# Reading an antibody interface with a Fis family regulator

The starting design is an antibody Fv that sits across several helices and a neighbouring loop of a Fis family transcriptional regulator from Paraburkholderia terrae. All structures and binding effects here are model predictions, untested by any assay.

Target: MLLPLNAAAARAQSLNYHLAFAVCRSGSGKQDNFNQLTLVMYLTWLLQQRGYGALPVERYQAAEQGIESAFVRANDCGTWELTSEAAVSFEAILALHDSQLSIVPVHLIKSAEQVLMRVVAGEIPPPIPEAS

Starting Fv: VH: QVQLQQSGAEVKKPGSSVKVSCKASGGFFIFIIMSWVRQAPGQGLEWMGGIATYVGKPNYAQKFQGRVTITADESTSTAYMELSSLRSEDTAVYYCAQLFVHIMSLLYWGKGTLVTVSS VL: SYVLTQPPSASGTPGQRVAISCSGSNSNIYVRGFHWYQQLPGAAPKLLIYSNNKRPSGVPDRFSGSNSGTSASLAISRLQSEDEADYYCAAWDGSLPEYVFGGGTKVTVL

This is the structural model for those sequences.
């Protein structure tokens, strides 16, 4: 079994996501902060699909909707906001991601990142199922 | 507010190339394909292709494969579209627009660059 | 000539409802559904409806969208003179993959 990230690397990555969330939650978020939230949302989902976590899909769908709303609003109003509903969902996602960083082998994180890069390129659809 | 600033209008001769730039004033969002959409006078919209700026991977519409090259410079937050072997039918307004991969929509649009190809 | 099929024109009088169809191929996969763009004379296109029926916050509620299978519809209720524009449906065709537009529909307010 390959090793997870060392504790210092895991803490640094966790800190980056939690800082982005805090800035977005406070109403001071900007595009780059929402970039980070989008990354951690999809990474957490992909690692959960590989057996690491059990958040309801509705949490991920609410978070994704919050990201969508923030970008659409920024286009219209010039301001970046994270809804309170999305903030609750991101709290749960970040807590799960912290657990994933402590136990998931690095090669599985890298494999999930490769899938995410294909999503970014438009080669495969975004991985969170659409709400119906 | 994200604004896409495009380079100015160009007049070109048949057989030459044109390179149009598009600067994203707030930087690139990670989950975008910076796209190029053209519109000939009195005609509809055509997606030419785009570049996933985070990974540096272009995707070209089949119609333009071989004539179009799309690149991006992250340090200046600028994307470029170069169209070669120009013909009079390439006279059009060329828009850059950010395709937001999360919803697959062109959310932010530039004002367009008129390229006129005439002898 | 266009991958998505739209009627070339539609018209109505102020206060009426106008609907515009958009037909894709049953064999294609349209990732995240169908989107609609409004293009006012002399302007760049603007996102009007995304993911079949979602409306950006700056778009009036008299614009609505729907879909059924690989077809979509845009409806404009309480038609106003400023709605006179070209309207394009679009989608990410995951089978290609490419972003594809319909041919556009010119809406005239009489």
């Amino acid at each position: 079994m390959l090793l997870p990230l060392n504790a210092a690397a895991a803490r640094a990555q966790s800190l980056n996501y939690h800082l982005a969330f805090a800035v977005c939650r406070s109403g001071s978020g900007k595009q780059d902060n929402f970039n980070q939230l989008t990354l951690v949302m999809y990474l957490t989902w992909l690692l959960q699909q590989r057996g690491y976590g059990a958040l309801p899909v509705e949490r991920y769908q609410a978070a994704e909707q919050g990201i969508e709303s923030a970008f659409v609003r920024a286009n219209d109003c010039g301001t970046w906001e994270l809804t309170s509903e999305a903030a609750v969902s991101f709290e749960a996602i970040l807590a799960l991601h912290d657990s994933q960083l402590s136990i998931v082998p690095v090669h599985l994180i890298k494999s999930a990142e490769q899938v995410l890069m294909r999503v970014v390129a438009g080669e495969i659809p975004p991985p969170i199922p659409e709400a119906s | 507010q994200v604004q896409l600033q495009q380079s100015g209008a160009e007049v070109k001769k048949p057989g030459s190339s044109v390179k149009v730039s598009c600067k994203a004033s707030g930087g690139f969002f990670i989950f975008i394909i910076m796209s190029w959409v053209r519109q000939a006078p009195g005609q509809g919209l055509e997606w030419m292709g785009g570049i996933a700026t985070y990974v540096g991977k272009p995707n070209y519409a089949q119609k333009f494969q071989g004539r179009v090259t799309i690149t991006a410079d992250e340090s200046t937050s600028t994307a470029y579209m170069e169209l070669s072997s120009l013909r009079s039918e390439d006279t059009a307004v060329y828009y850059c627009a950010q395709l937001f991969v999360h919803i697959m929509s062109l959310l932010y649009w530039g004002k367009g660059t008129l390229v006129t190809v005439s002898s | 000539s266009y991958v998505l099929t739209q009627p070339p024109s539609a018209s109505g009088t102020p206060g009426q409802r106008v609907a515009i169809s958009c037909s894709g191929s049953n064999s294609n996969i349209y990732v995240r559904g169908f989107h609609w763009y409004q293009q006012l004379p002399g302007a760049a296109p603007k996102l009007l409806i995304y993911s079949n029926n979602k409306r950006p916050s700056g778009v009036p509620d008299r614009f609505s969208g729907s879909n059924s299978g690989t077809s979509a519809s845009l409806a404009i209720s309480r038609l106003q003179s400023e709605d006179e524009a070209d309207y394009y449906c679009a989608a990410w065709d995951g089978s290609l993959p490419e972003y594809v537009f319909g041919g556009g529909t010119k809406v005239t307010v009489l």

Binder residues carry H: (heavy) or L: (light), numbered sequentially along each chain; target residues have no prefix. CDR-H1 lies against Asn35, Leu39 and Tyr42, CDR-H2 against Met117 and Val120, and CDR-H3 against Glu68 and Phe71. The light chain reaches Glu68 and the loop around Gly122. Each mutant is built on, and compared with, the best design so far, called the template.

## The Gly122 loop and the Phe71 helix

H:Lys57 forms a salt bridge with Glu123, L:Tyr50 hydrogen-bonds to Glu68 and touches Val72, and L:Trp92 hydrogen-bonds to the Gly122 backbone. What follows from H:Lys57Tyr, L:Tyr50Leu and L:Trp92Gln together? The mutant ranks worse. All three polar links vanish, though the leucine still touches Glu68. Their loss probably hurts, but the individual costs cannot be separated.

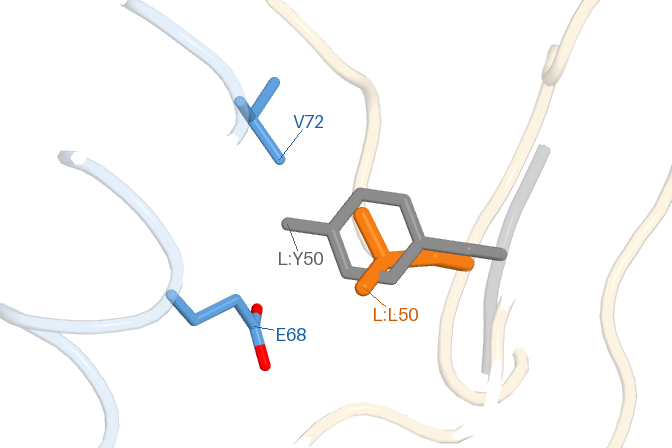
L:Tyr50Leu near Glu68 and Val72, with the old side chain gray, the new one orange and target residues blue. In every panel, a dashed line is a polar contact in that particular model; some don't hold up in repeat predictions, and the text doesn't count them.

L:Gly94, in CDR-L3, makes no lasting contact. How does L:Gly94Tyr fare? Predicted affinity rises, and this becomes the template. The ring lies along Gly122, Glu123, Ile124 and Pro125, apparently covering surface that glycine cannot reach.

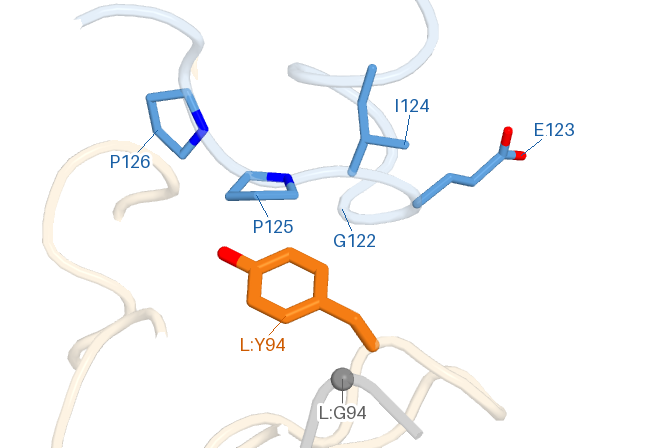
L:Gly94Tyr beside the target loop from Gly122 to Pro126.

H:Phe100 rests on Phe71. What does H:Phe100Leu do? The ranking is about the same, so the template stays. Leucine also meets Phe71, suggesting that this contact does not require two aromatic rings.

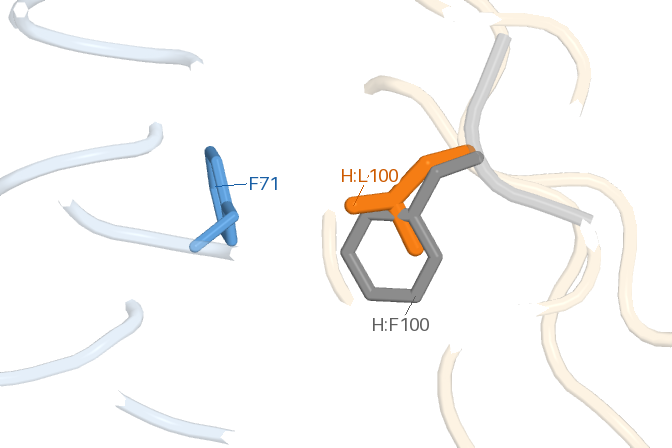
H:Phe100Leu beside Phe71.

## CDR-H1 and the other loops

In the template, H:Phe29 touches Gln31, Phe71 and Trp80, while H:Ile30 touches Asn35 and Leu39. Where do H:Phe29Ser and H:Ile30Met lead? The modelled interface improves, and both are carried forward. Serine keeps Gln31 and hydrogen-bonds to Asn35, while methionine reaches Val120. The pair plausibly puts a hydroxyl among polar amides and a flexible hydrocarbon-rich chain on nonpolar surface.

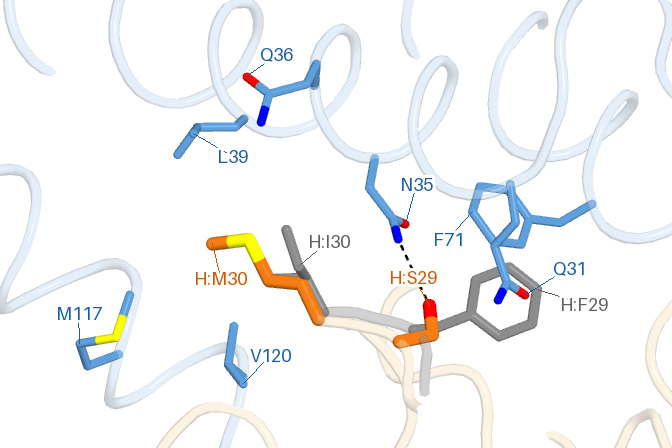
H:Phe29Ser and H:Ile30Met with Gln31, Asn35, Leu39, Phe71 and Val120 among the surrounding residues.

H:Val55 leans on Met117, and L:Tyr94 covers Gly122 through Pro125. What happens with H:Val55Arg and L:Tyr94His? This mutant is expected to be a weaker binder. Arginine only grazes Met117 and Ala121, and histidine retains just Pro125. Either more polar side chain may be a poor match for its largely nonpolar patch.

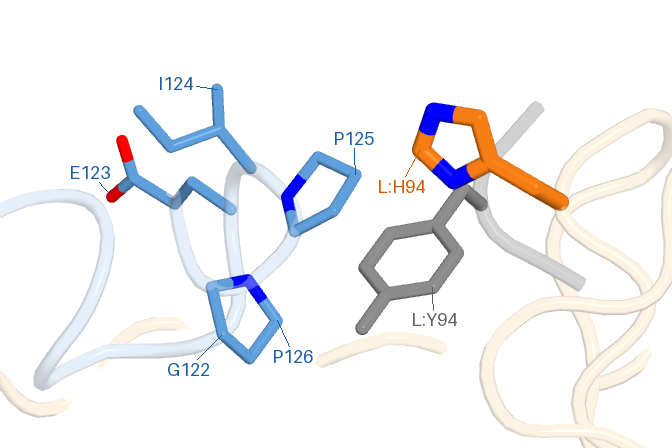
L:Tyr94His beside the loop from Gly122 to Pro126.

H:Phe31 sits among Asn35, Thr38, Tyr42 and Val120, and H:Ile103 touches Glu68. How do H:Phe31Thr and H:Ile103Phe compare? The modelled interaction gets weaker. The new phenylalanine still meets Glu68, but threonine reaches only Thr38. Underfilling the space around position 31 is the likelier cause.

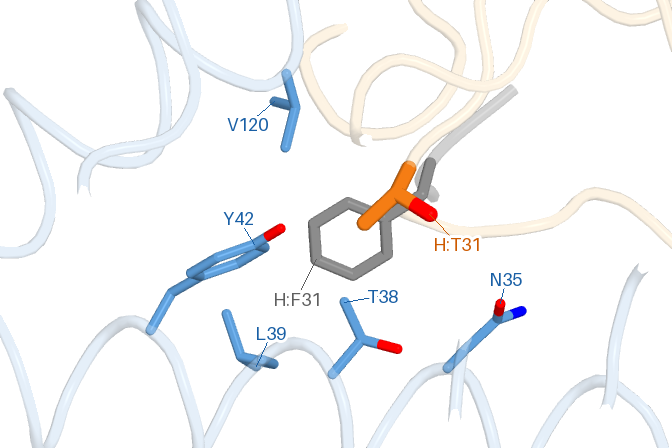
H:Phe31Thr among Asn35, Thr38, Leu39, Tyr42 and Val120.

H:Ser29 touches Gln31 and hydrogen-bonds to Asn35. What does the added methyl group of H:Ser29Thr bring? Predicted affinity falls. Threonine keeps Gln31 but loses the hydrogen bond, perhaps because branching turns its hydroxyl away or nudges the loop.

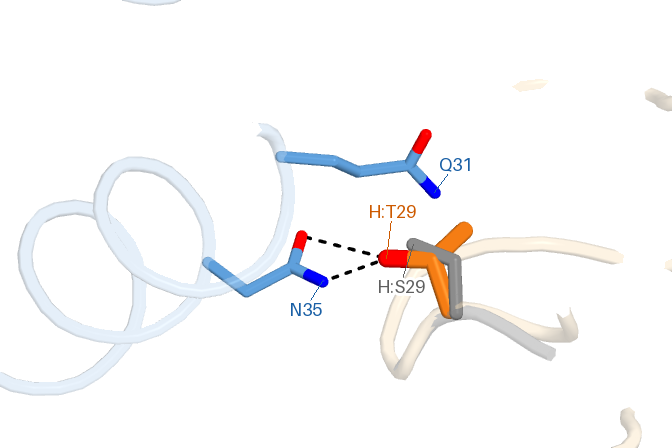
H:Ser29Thr beside Gln31 and Asn35.

## CDR-H3 and the surrounding contacts

H:Phe100 and H:Leu107 both touch Phe71; H:Leu107 also meets Asn75, which H:Tyr108 only brushes. What comes of H:Phe100Ala, H:Leu107Tyr and H:Tyr108Ile? The combination ranks worse. Positions 107 and 108 both engage Asn75, the former through a backbone hydrogen bond, but none of the three touches Phe71. Those gains seem not to repay the lost hydrophobic packing.

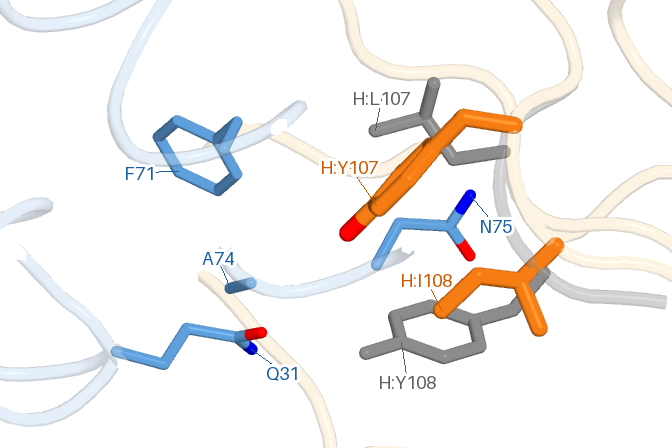
H:Leu107Tyr and H:Tyr108Ile near Gln31, Phe71, Ala74 and Asn75.

H:His102 hydrogen-bonds to Tyr42, Glu64 and Glu68, whereas H:Ile32 and L:Ile29 have no stable target contact. What is the effect of H:Ile32Leu, H:His102Thr and L:Ile29Pro? The modelled interaction gets stronger, and the template takes all three. Leucine reaches Phe71. Threonine keeps the Tyr42 bond and lies against both glutamates without bonding to them, while proline makes no steady contact. Nearby, H:Met30 gains Leu116, H:Phe31 regains Leu39, and H:Tyr108 bonds to the Phe71 backbone. Better overall seating may explain the gain, but no single replacement can claim it.

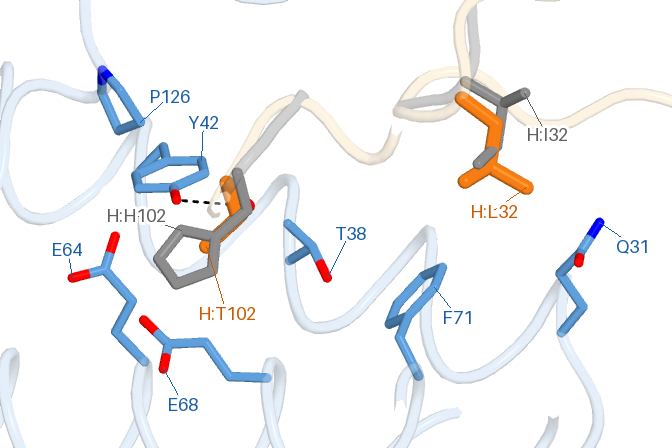
H:His102Thr and H:Ile32Leu with nearby residues including Tyr42, Glu64, Glu68 and Phe71.

H:Gly27 skims Gln31, H:Leu107 touches Phe71 and bonds through its backbone to Asn75, and L:Tyr94 covers the Gly122 loop. How do H:Gly27Arg, H:Leu107Ser and L:Tyr94Asp fare? Predicted affinity falls sharply. Arginine gains a salt bridge to Asp32 and a backbone bond to Gln31, but serine leaves Phe71 and aspartate scarcely reaches Pro125. Two packing sites are stripped at once, and the aspartate may also be repelled by Glu123.

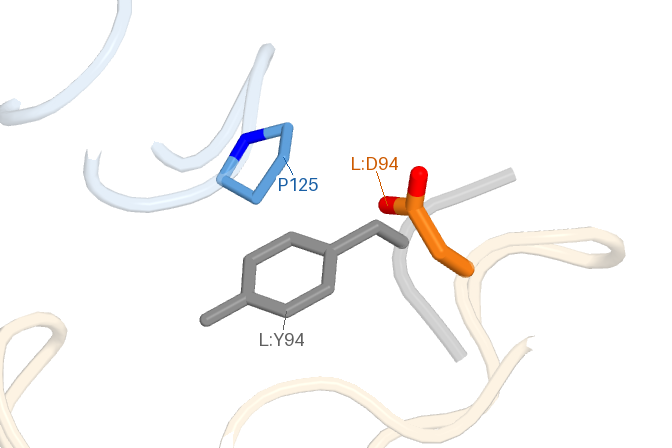
L:Tyr94Asp near Pro125, with the old binder laid onto the new pose.

H:Tyr108 bonds to the Phe71 backbone and rests on Asn75. What if H:Tyr108Ser joins H:Gly27Leu, near Gln31, and L:Tyr94Phe, on the Gly122 loop? The modelled interface deteriorates. Leucine makes only glancing contact, and phenylalanine keeps the loop contacts except Glu123. Serine loses the hydrogen bond and most of its hold on Asn75, making it a plausible but unproven cause.

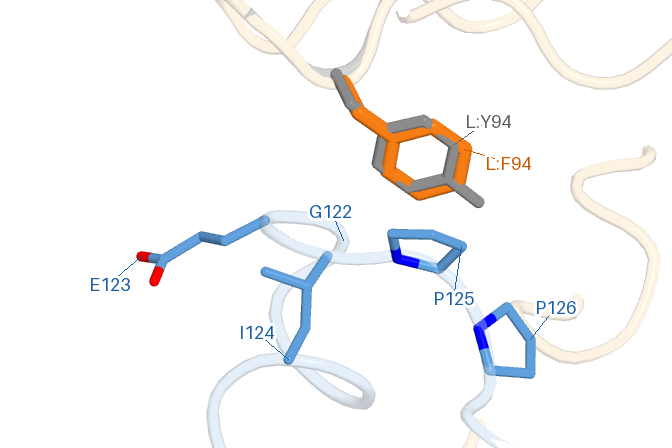
L:Tyr94Phe beside the loop from Gly122 to Pro126.

H:Leu107 still meets Phe71 and Asn75 in the template. What does its isomer do in H:Leu107Ile? Predicted affinity holds about level, and leucine stays. The backbone bond to Asn75 disappears while Phe71 remains covered, so the packing appears to matter more.

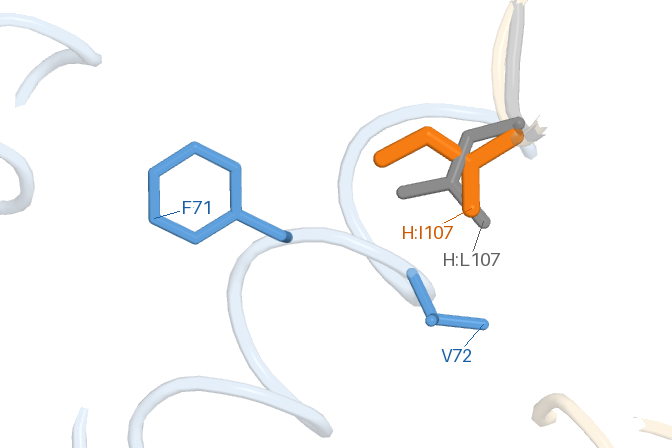
H:Leu107Ile near Phe71 and Val72.

What happens when H:Phe100Leu and H:Leu107Ile, both at Phe71, are combined with L:Tyr94Phe on the Gly122 loop? The mutant ranks about level with the template and is not adopted. Both aliphatic side chains touch Phe71, and the ring covers Gly122, Ile124 and Pro125. The hydroxyl of L:Tyr94 therefore seems dispensable, which shifts suspicion for the earlier decline toward H:Tyr108Ser or H:Gly27Leu.

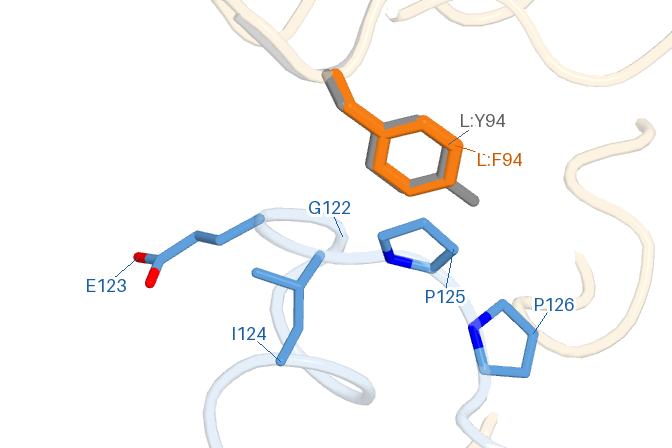
L:Tyr94Phe with Gly122, Glu123, Ile124, Pro125 and Pro126.

## The surface around Leu39 and Val120

H:Met30 spans Leu39, Leu116 and Val120, H:Val101 touches Val120, and L:Pro56 touches Val72. Where do H:Met30Val, H:Val101Ile and L:Pro56Ile lead? A weaker binder is expected. Both isoleucines keep the old partners, but valine at position 30 holds only Val120. Its shorter reach is a likely contributor.

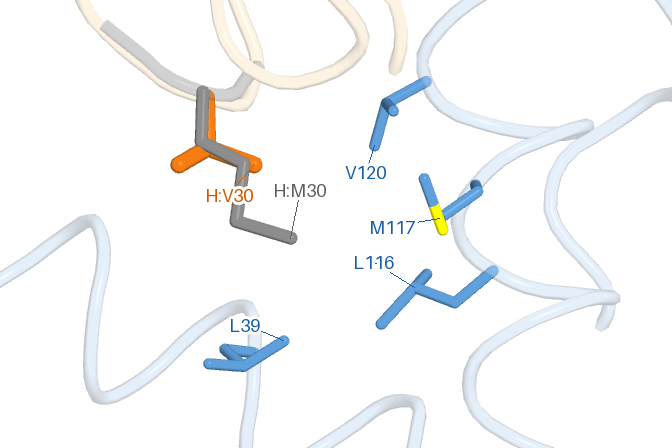
H:Met30Val among Leu39, Leu116, Met117 and Val120.

H:Phe31 lies among Asn35, Thr38, Leu39, Tyr42 and Val120, H:Ile33 touches Ala121, and H:Thr102 bonds to Tyr42. What do H:Phe31Trp, H:Ile33Ala and H:Thr102Leu produce? The ranking hardly moves, and the template is retained. Tryptophan keeps those neighbours and bonds to the Asn35 backbone, while alanine loses Ala121. Leucine gives up the Tyr42 bond but rests against Thr38, Tyr42, Ile67 and Glu68. Gains and losses may cancel.

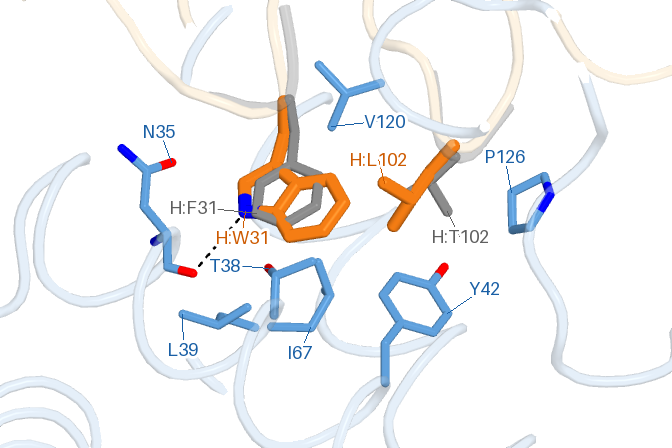
H:Phe31Trp and H:Thr102Leu with nearby residues including Asn35, Thr38, Tyr42, Ile67 and Val120.

## What this target wants

The best design carries H:Phe29Ser, H:Ile30Met, H:Ile32Leu, H:His102Thr, L:Ile29Pro and L:Gly94Tyr. It ranks far better than the start, and its interface is predicted with confidence.

Final Fv: VH: QVQLQQSGAEVKKPGSSVKVSCKASGGFSMFLIMSWVRQAPGQGLEWMGGIATYVGKPNYAQKFQGRVTITADESTSTAYMELSSLRSEDTAVYYCAQLFVTIMSLLYWGKGTLVTVSS VL: SYVLTQPPSASGTPGQRVAISCSGSNSNPYVRGFHWYQQLPGAAPKLLIYSNNKRPSGVPDRFSGSNSGTSASLAISRLQSEDEADYYCAAWDYSLPEYVFGGGTKVTVL

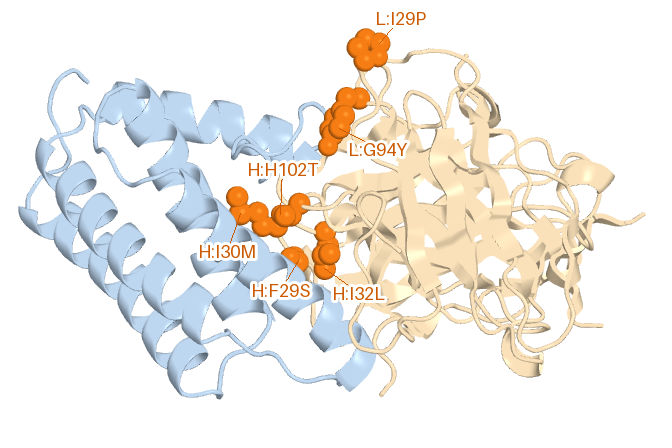
The whole final complex, with the target pale blue, the binder pale orange and side chains that differ from the start as orange spheres.

The predictions favor filling the target's nonpolar surfaces. That means a long hydrophobic side chain at H:30 across Leu39, Leu116 and Val120, a large aromatic at H:31 beside Tyr42, and tyrosine or phenylalanine at L:94 along the Gly122 loop. Phe71 is best surrounded by hydrophobic residues at H:32, H:100 and H:107, with some freedom of shape at the last two.

Among polar contacts, they favor serine over threonine at H:29, facing Asn35. They also support keeping H:Lys57, H:Tyr108, L:Tyr50 and L:Trp92, although these were replaced only in groups. The changes to avoid are those that shrink the packing side chains or put charge in their place, even when a new salt bridge forms elsewhere.